The target was a MoaD/ThiS family protein from a Candidatus Bathyarchaeota archaeon: MTDISKEFGEDVVIDRTSENMKVKIRYLDRTMELFGLPTDQREETIHLSDKSLYRDILEKISEKFSQANKNKNIEEYHIFNDIVVFSKGRILETIKKKPIDHPEIVIAPLVAGG

The starting design was a 73-residue minibinder: SEMSPKERRNLREAIIATIRNADREYREVVRDAPDYIRKNPGDAEAVAEDIREAPRLLRRLRRIKRSLELLLQ

The site centred on the target's hydrophobic V84, F86, I91 and L110. On one side lay target F80, N81, E93 and T94, and on the other R26, L28 and D29, with G89, R90 and the rest of the A108 to A112 stretch completing the surface. The binder met it with two helices and an N-terminal loop. All structures and outcomes here were computed, so each verdict is a prediction and none comes from an assay.

The first candidate combined E7R, T18V and S67N. Binder E7 had formed a salt bridge with target R26, T18 had rested on target I91 and T94, and S67 had grazed target L110 and V111. The modelled interface deteriorated, and the binder could not be placed reliably. Setting an arginine opposite R26 may have turned attraction into repulsion, though the other mutations could also have contributed.

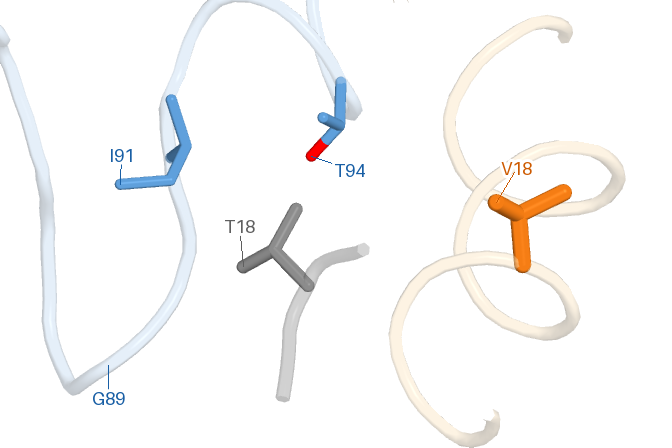
T18V near target G89, I91 and T94, with the old side chain in gray, the new one in orange and target residues in blue. Each close-up shows one of several predicted models, with close polar atoms joined by dashes; the text follows the consensus of the predictions, so the two can differ.

D50S, again made on the starting design, replaced a second-helix aspartate that only brushed target K97. Predicted affinity was essentially unchanged, and the starting design stayed. The serine made no lasting contact, suggesting that this peripheral charge contributed little.

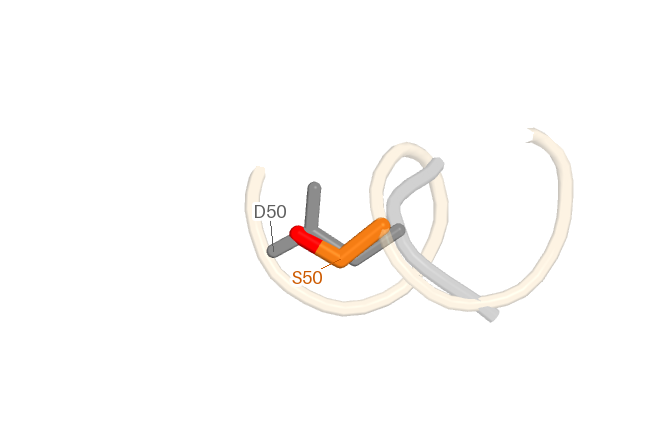
D50S, with no target residue close enough to be drawn.

M3F and I15V came together. In the binder's N-terminal loop, M3 had lain against target L28 and made a backbone hydrogen bond to D29, while I15 in the first helix had touched target I91. The modelled interface improved, making this the best design so far. F3 reached target A108 as well as L28, and V15 kept the I91 contact. Binder I64 also gained I91, although the E7 salt bridge disappeared. A broader ring in the loop and a shorter helix side chain may have seated the binder better, but their effects were not separated.

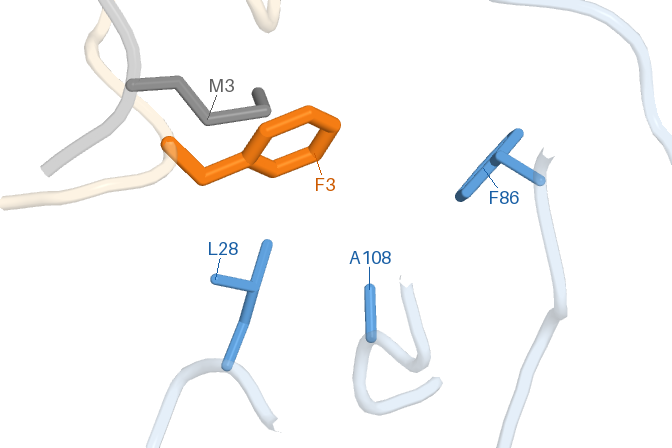
M3F beside target L28, F86 and A108.

On that design, the next candidate introduced L11A, L57I and L70F. Binder L11 had sat on target F86 and G89, L57 had skimmed target T94, and L70 had leaned on target V111. Predicted affinity was far lower, with no credible pose. Alanine probably left too little side chain to cover F86, though the two second-helix mutations remained suspects.

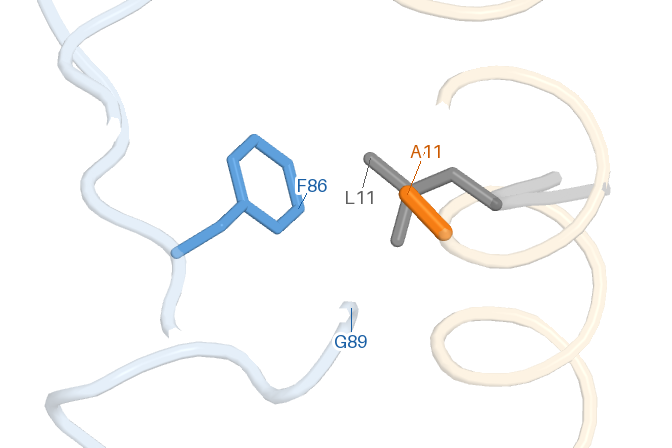
L11A beside target F86 and G89.

L11Q was paired with R63A. Besides L11's contacts with target F86 and G89, this involved R63, which had lain against target N81 and hydrogen-bonded to its backbone. The modelled interface deteriorated sharply, and no dependable pose emerged. Glutamine is close to leucine in size, but its polar amide plausibly suited the aromatic surface poorly. Losing R63 may have added to the cost.

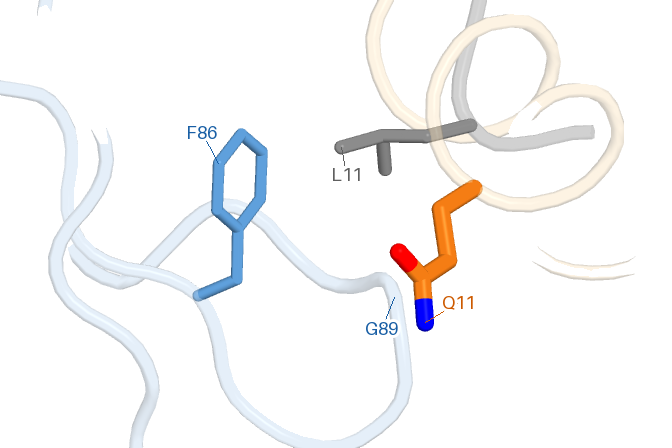
L11Q beside target F86 and G89.

Another candidate joined L11N, at the same contact with target F86 and G89, to S67K. Binder S67 had by then nestled against target L110 and hydrogen-bonded to the V111 backbone. The result was much lower predicted affinity and no trustworthy placement. Both mutations looked chemically awkward: one put an amide on a hydrophobic patch, and the other put a long, charged chain where a small hydroxyl had fitted.

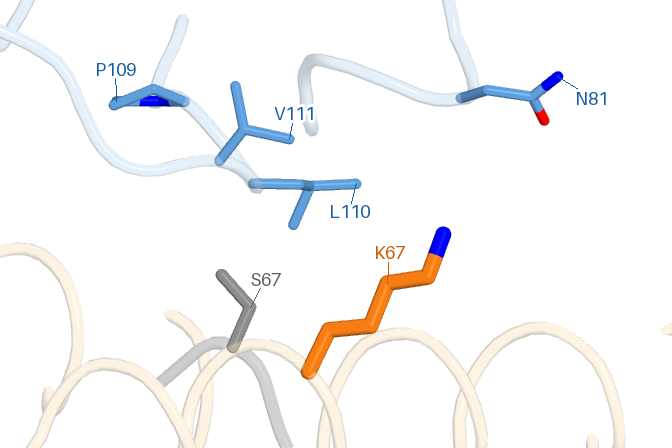
S67K with target N81, P109, L110 and V111.

E2P, P55A and L70E followed. Binder E2 had been salt-bridged to target R42, P55 had made no steady contact, and L70 had touched target V111. The modelled interface deteriorated severely, leaving the pose unresolved. Proline removed a charge and restricted the loop, while glutamate brought a charge next to a hydrophobic residue. Either could have been responsible, as could a change in the second helix from replacing P55.

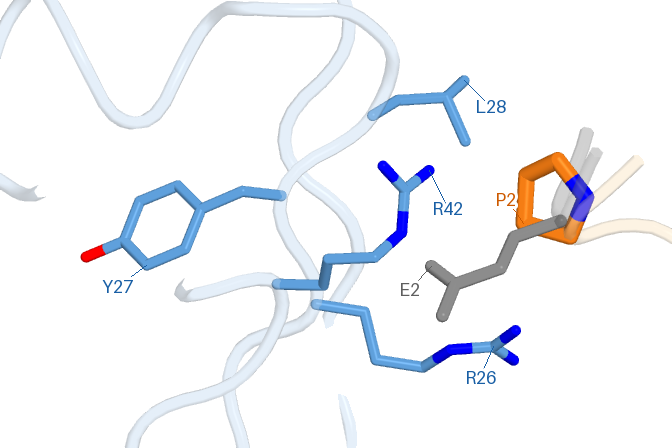
E2P with target R26, Y27, L28 and R42.

F3I, I64L and L70S altered three hydrophobic positions. Binder F3 had covered target L28 and A108, I64 had fitted among target V84, I91 and L110, and L70 had met target V111. Predicted affinity fell a long way, and the binder found no convincing position. I64L preserved size but moved the branch point, which can matter in a close fit. The simultaneous loss of a ring and a leucine prevented assigning the cause.

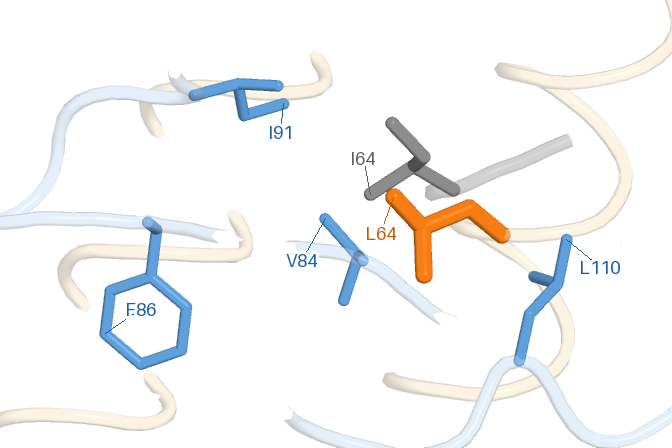
I64L among target V84, F86, I91 and L110.

E2F alone replaced the loop glutamate that had paired with target R42. The modelled interface deteriorated. The phenylalanine merely brushed target R26 and L28, so it apparently gave up a polar interaction without finding useful packing in return.

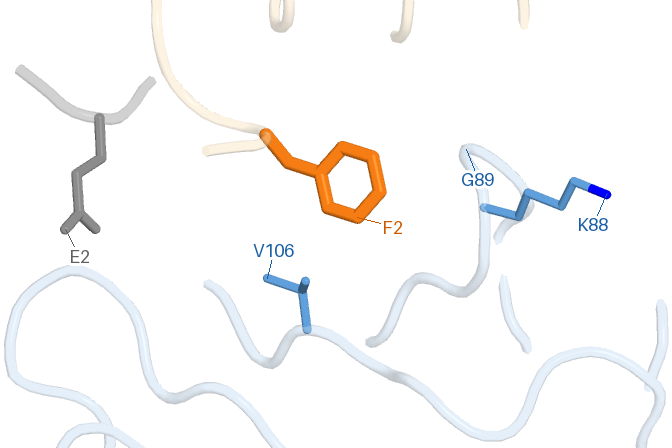
E2F shown with target K88, G89 and V106.

The next candidate carried F3M, A14S and R63L. Binder F3 had contacted target L28 and A108, A14 had just reached target G89, and R63 had bonded to the target's N81 backbone. Predicted affinity stayed about level, and the mutations were not kept. M3 retained only L28, L63 grazed target A112, and S14 hydrogen-bonded to the G89 backbone. The salt bridge from binder E7 to target R26 also returned. Gains may have offset losses, but neither F3 nor R63 appeared indispensable in this setting.

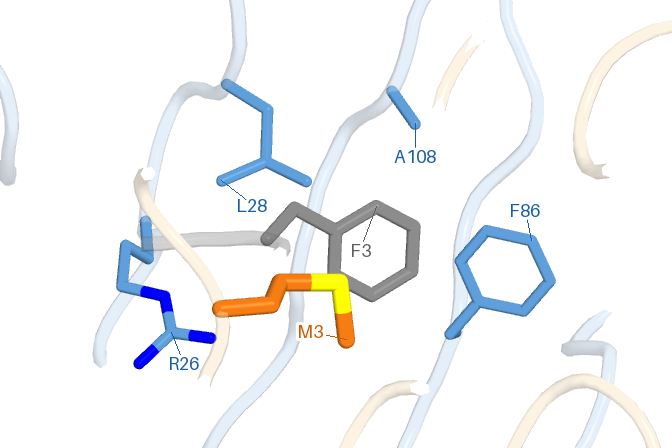
F3M with target R26, L28, F86 and A108.

F3I was then combined with L11Y and L61V. Binder F3 had rested on target L28 and A108, L11 on target F86 and G89, and L61 lightly on target I91 and T94. A large deterioration of the modelled interface followed, with no reliable pose. Tyrosine may have been too bulky or too polar at position 11. Every replacement of that leucine had fared badly, though always alongside other mutations.

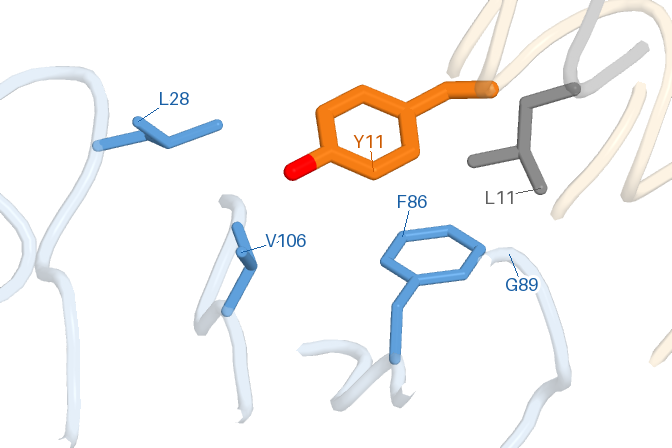
L11Y with target L28, F86, G89 and V106.

R60K changed a second-helix arginine that had hydrogen-bonded to the backbone of target F80 and I83, lain against F80 and E93, and formed a salt bridge with E93. The modelled interface was little changed, and the arginine stayed. Lysine kept only the F80 packing. Meanwhile the binder's loop gained hydrogen bonds to target D29 and E7 paired with target R26, which may have compensated.

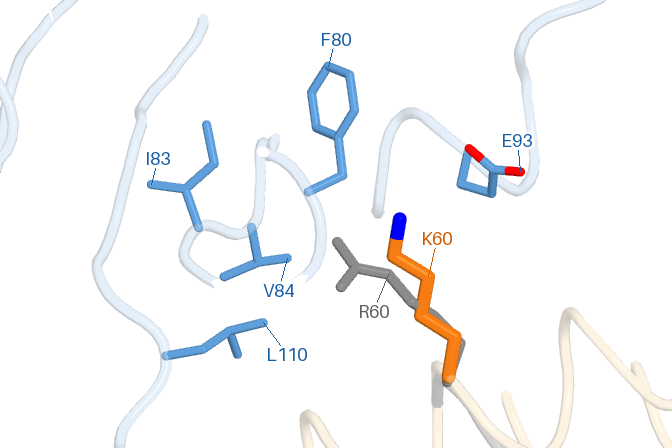
R60K with target F80, I83, V84, E93 and L110.

T18S removed a methyl group from a first-helix threonine that was by then in only faint contact with target T94. Predicted affinity was far higher, and this became the best design so far. The serine's own contact with T94 was just as faint. The gains lay elsewhere: binder F3 made a backbone hydrogen bond to target D29, L11 reached target I91, and D50 paired with target K97. Losing the branch may have let the helix settle better, although the local contacts did not explain so large an effect.

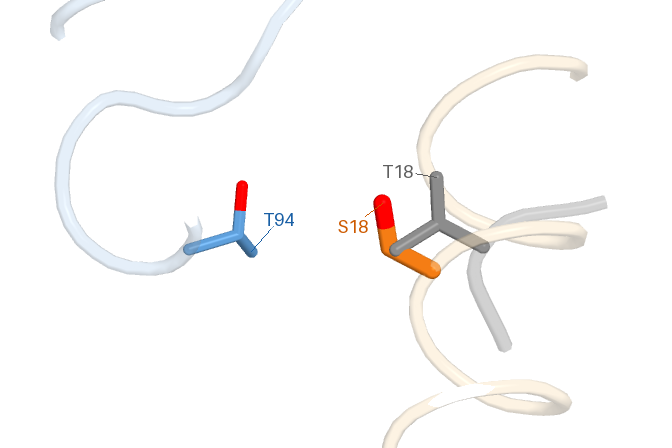
T18S beside target T94.

Building on S18, a candidate introduced L57F and R60I. Binder L57 had leaned on target E93, and R60 had bridged to E93, packed against F80 and bonded to the F80 and I83 backbone. The modelled interface deteriorated greatly, and no pose could be trusted. Isoleucine could supply neither the charge nor the hydrogen bonds this polar edge probably preferred, and the larger ring at 57 may have crowded it.

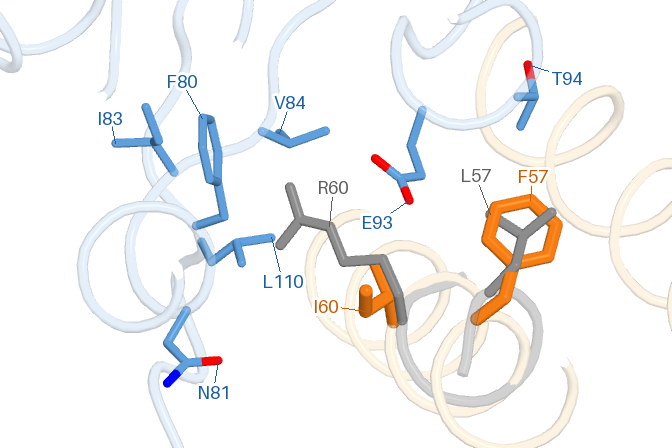
R60I and L57F with target F80, N81, E93, T94 and nearby residues.

F3M and R60K were next made together. Binder F3 had spanned target L28, F86 and A108 with a backbone bond to D29, and R60 had engaged target F80, I83 and E93. Predicted affinity was much lower. M3 touched only F86, while K60 kept the E93 salt bridge and the F80 hydrogen bond but lost the F80 packing and the bond to I83. Each mutation had been tolerated before T18S, so either the newer fit depended more on these residues or weakening both ends at once was too costly.

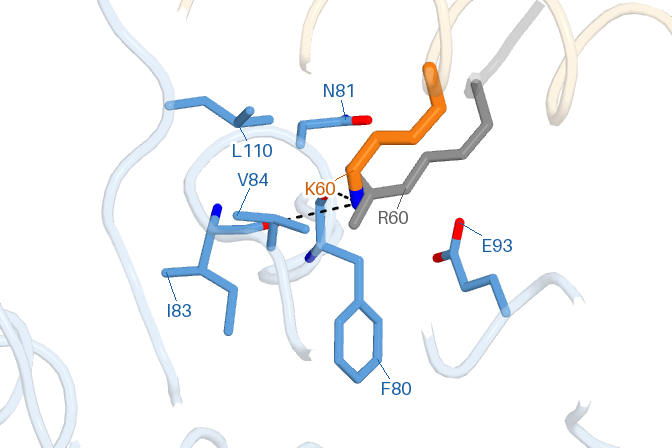
R60K with target F80, N81, I83, E93 and nearby residues.

E2Y, S67I and L71M made up another candidate. Binder E2 had by then sat near the like charge of target D29, S67 had touched target L110 and bonded to the V111 backbone, and L71 had rested on V111. The modelled interface deteriorated. Y2 only skimmed target L28, D29 and R42, while I67 and M71 both lay on L110. The hydrogen bond from position 67 was gone, and binder F3 lost target D29 and F86 while gaining P109. The added hydrophobic surface apparently did not repay these losses.

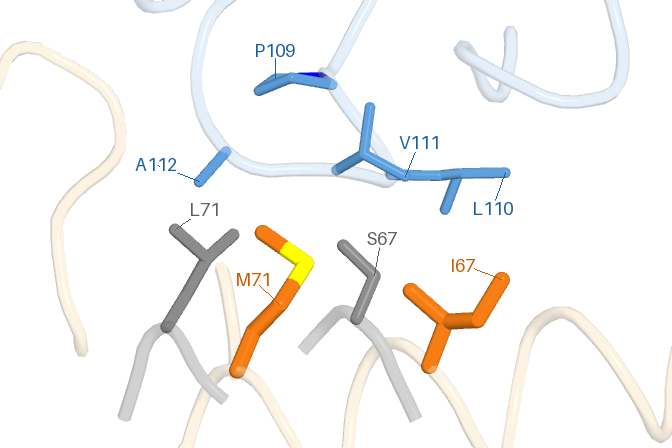
S67I and L71M along target P109, L110, V111 and A112.

N21D, D23R and L71V came next. Binder N21 and D23 had made no steady target contact, and L71 had touched target V111. Predicted affinity was higher, so this became the best design so far. The pose shifted: D21 formed a salt bridge with target R90, and V71 lay along target P109, L110, V111 and A112, while R23 stayed clear of the target. Binder L11 gained target L28, and A14 gained F86. The new charge pair and the shorter side chain at 71 were both plausible causes, but neither was isolated.

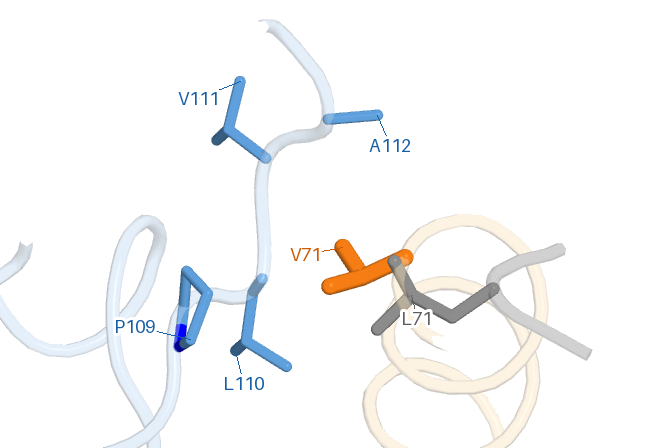
L71V along target P109, L110, V111 and A112.

From there, a candidate combined E7F, S18T and V71I. Binder E7 had paired with target R26, S18 had packed against target I91 and hydrogen-bonded to its backbone, and V71 had covered target P109 to A112. The modelled interface deteriorated sharply. In a shifted pose, F7 grazed target F86, T18 moved to T94, and I71 kept only V111. Binder A14 also lost target F86 and R90. Extra bulk at 18 and 71 probably disturbed the close fit, consistent with the earlier T18S result, though the lost salt bridge may also have counted.

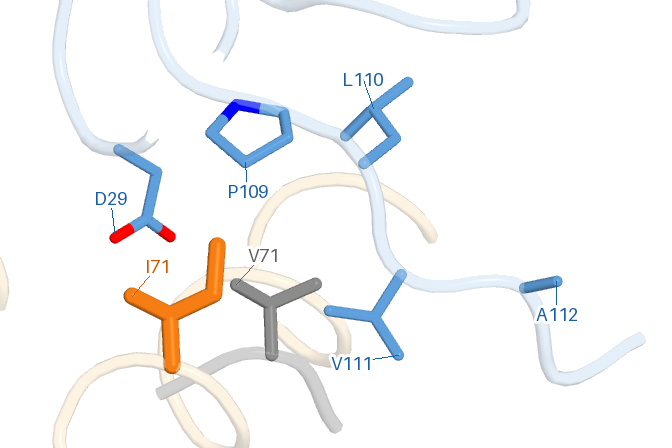
V71I with target D29, P109, L110, V111 and A112.

I16E and R56E changed one residue in each binder helix, neither in steady contact with the target. There was no appreciable change in predicted affinity, and the mutations were not kept. Both glutamates also stayed clear of the target, which likely explained the indifference.

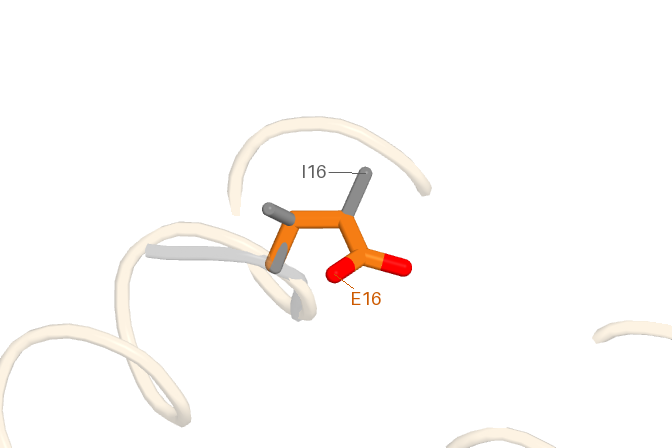
I16E, with no target residue close enough to be drawn.

The best design overall carried M3F, I15V, T18S, N21D, D23R and L71V. Its interface was confidently modelled, and its predicted affinity was far higher than at the start.

Its sequence was: SEFSPKERRNLREAVIASIRDARREYREVVRDAPDYIRKNPGDAEAVAEDIREAPRLLRRLRRIKRSLELVLQ

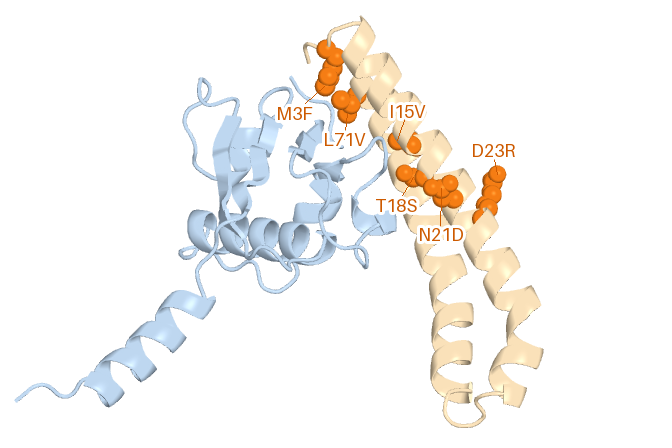
The final complex, with the target in pale blue, the binder in pale orange and the side chains that differ from the start as orange spheres.

The predictions favored a closely fitted hydrophobic centre. Binder L11 covered target L28, F86 and A108, V15 met F86 and I91, and L61 met I91 and T94. Binder I64 sat among target V84, I91 and L110, with L68 also on L110. In the loop, F3 covered target L28, D29 and P109, and methionine was a less dependable substitute. Small side chains suited the close approaches: A14 by target G89, S18 at I91, S67 on L110 and V71 along P109 to A112. Serine at 18 had the clearest support, because it was tested alone.

Around that centre, the predictions favored complementary charges: binder E7 for target R26, D21 for R90, and R60 for E93 and the F80 backbone. They disfavored an aromatic residue at binder position 2 and threonine at 18. On evidence from combined mutations only, they also argued against replacing L11 or L70, enlarging S67 or V71, and putting isoleucine at 3 or 60. Binder positions 16, 50 and 56 tolerated the substitutions tried and offered no predicted gain.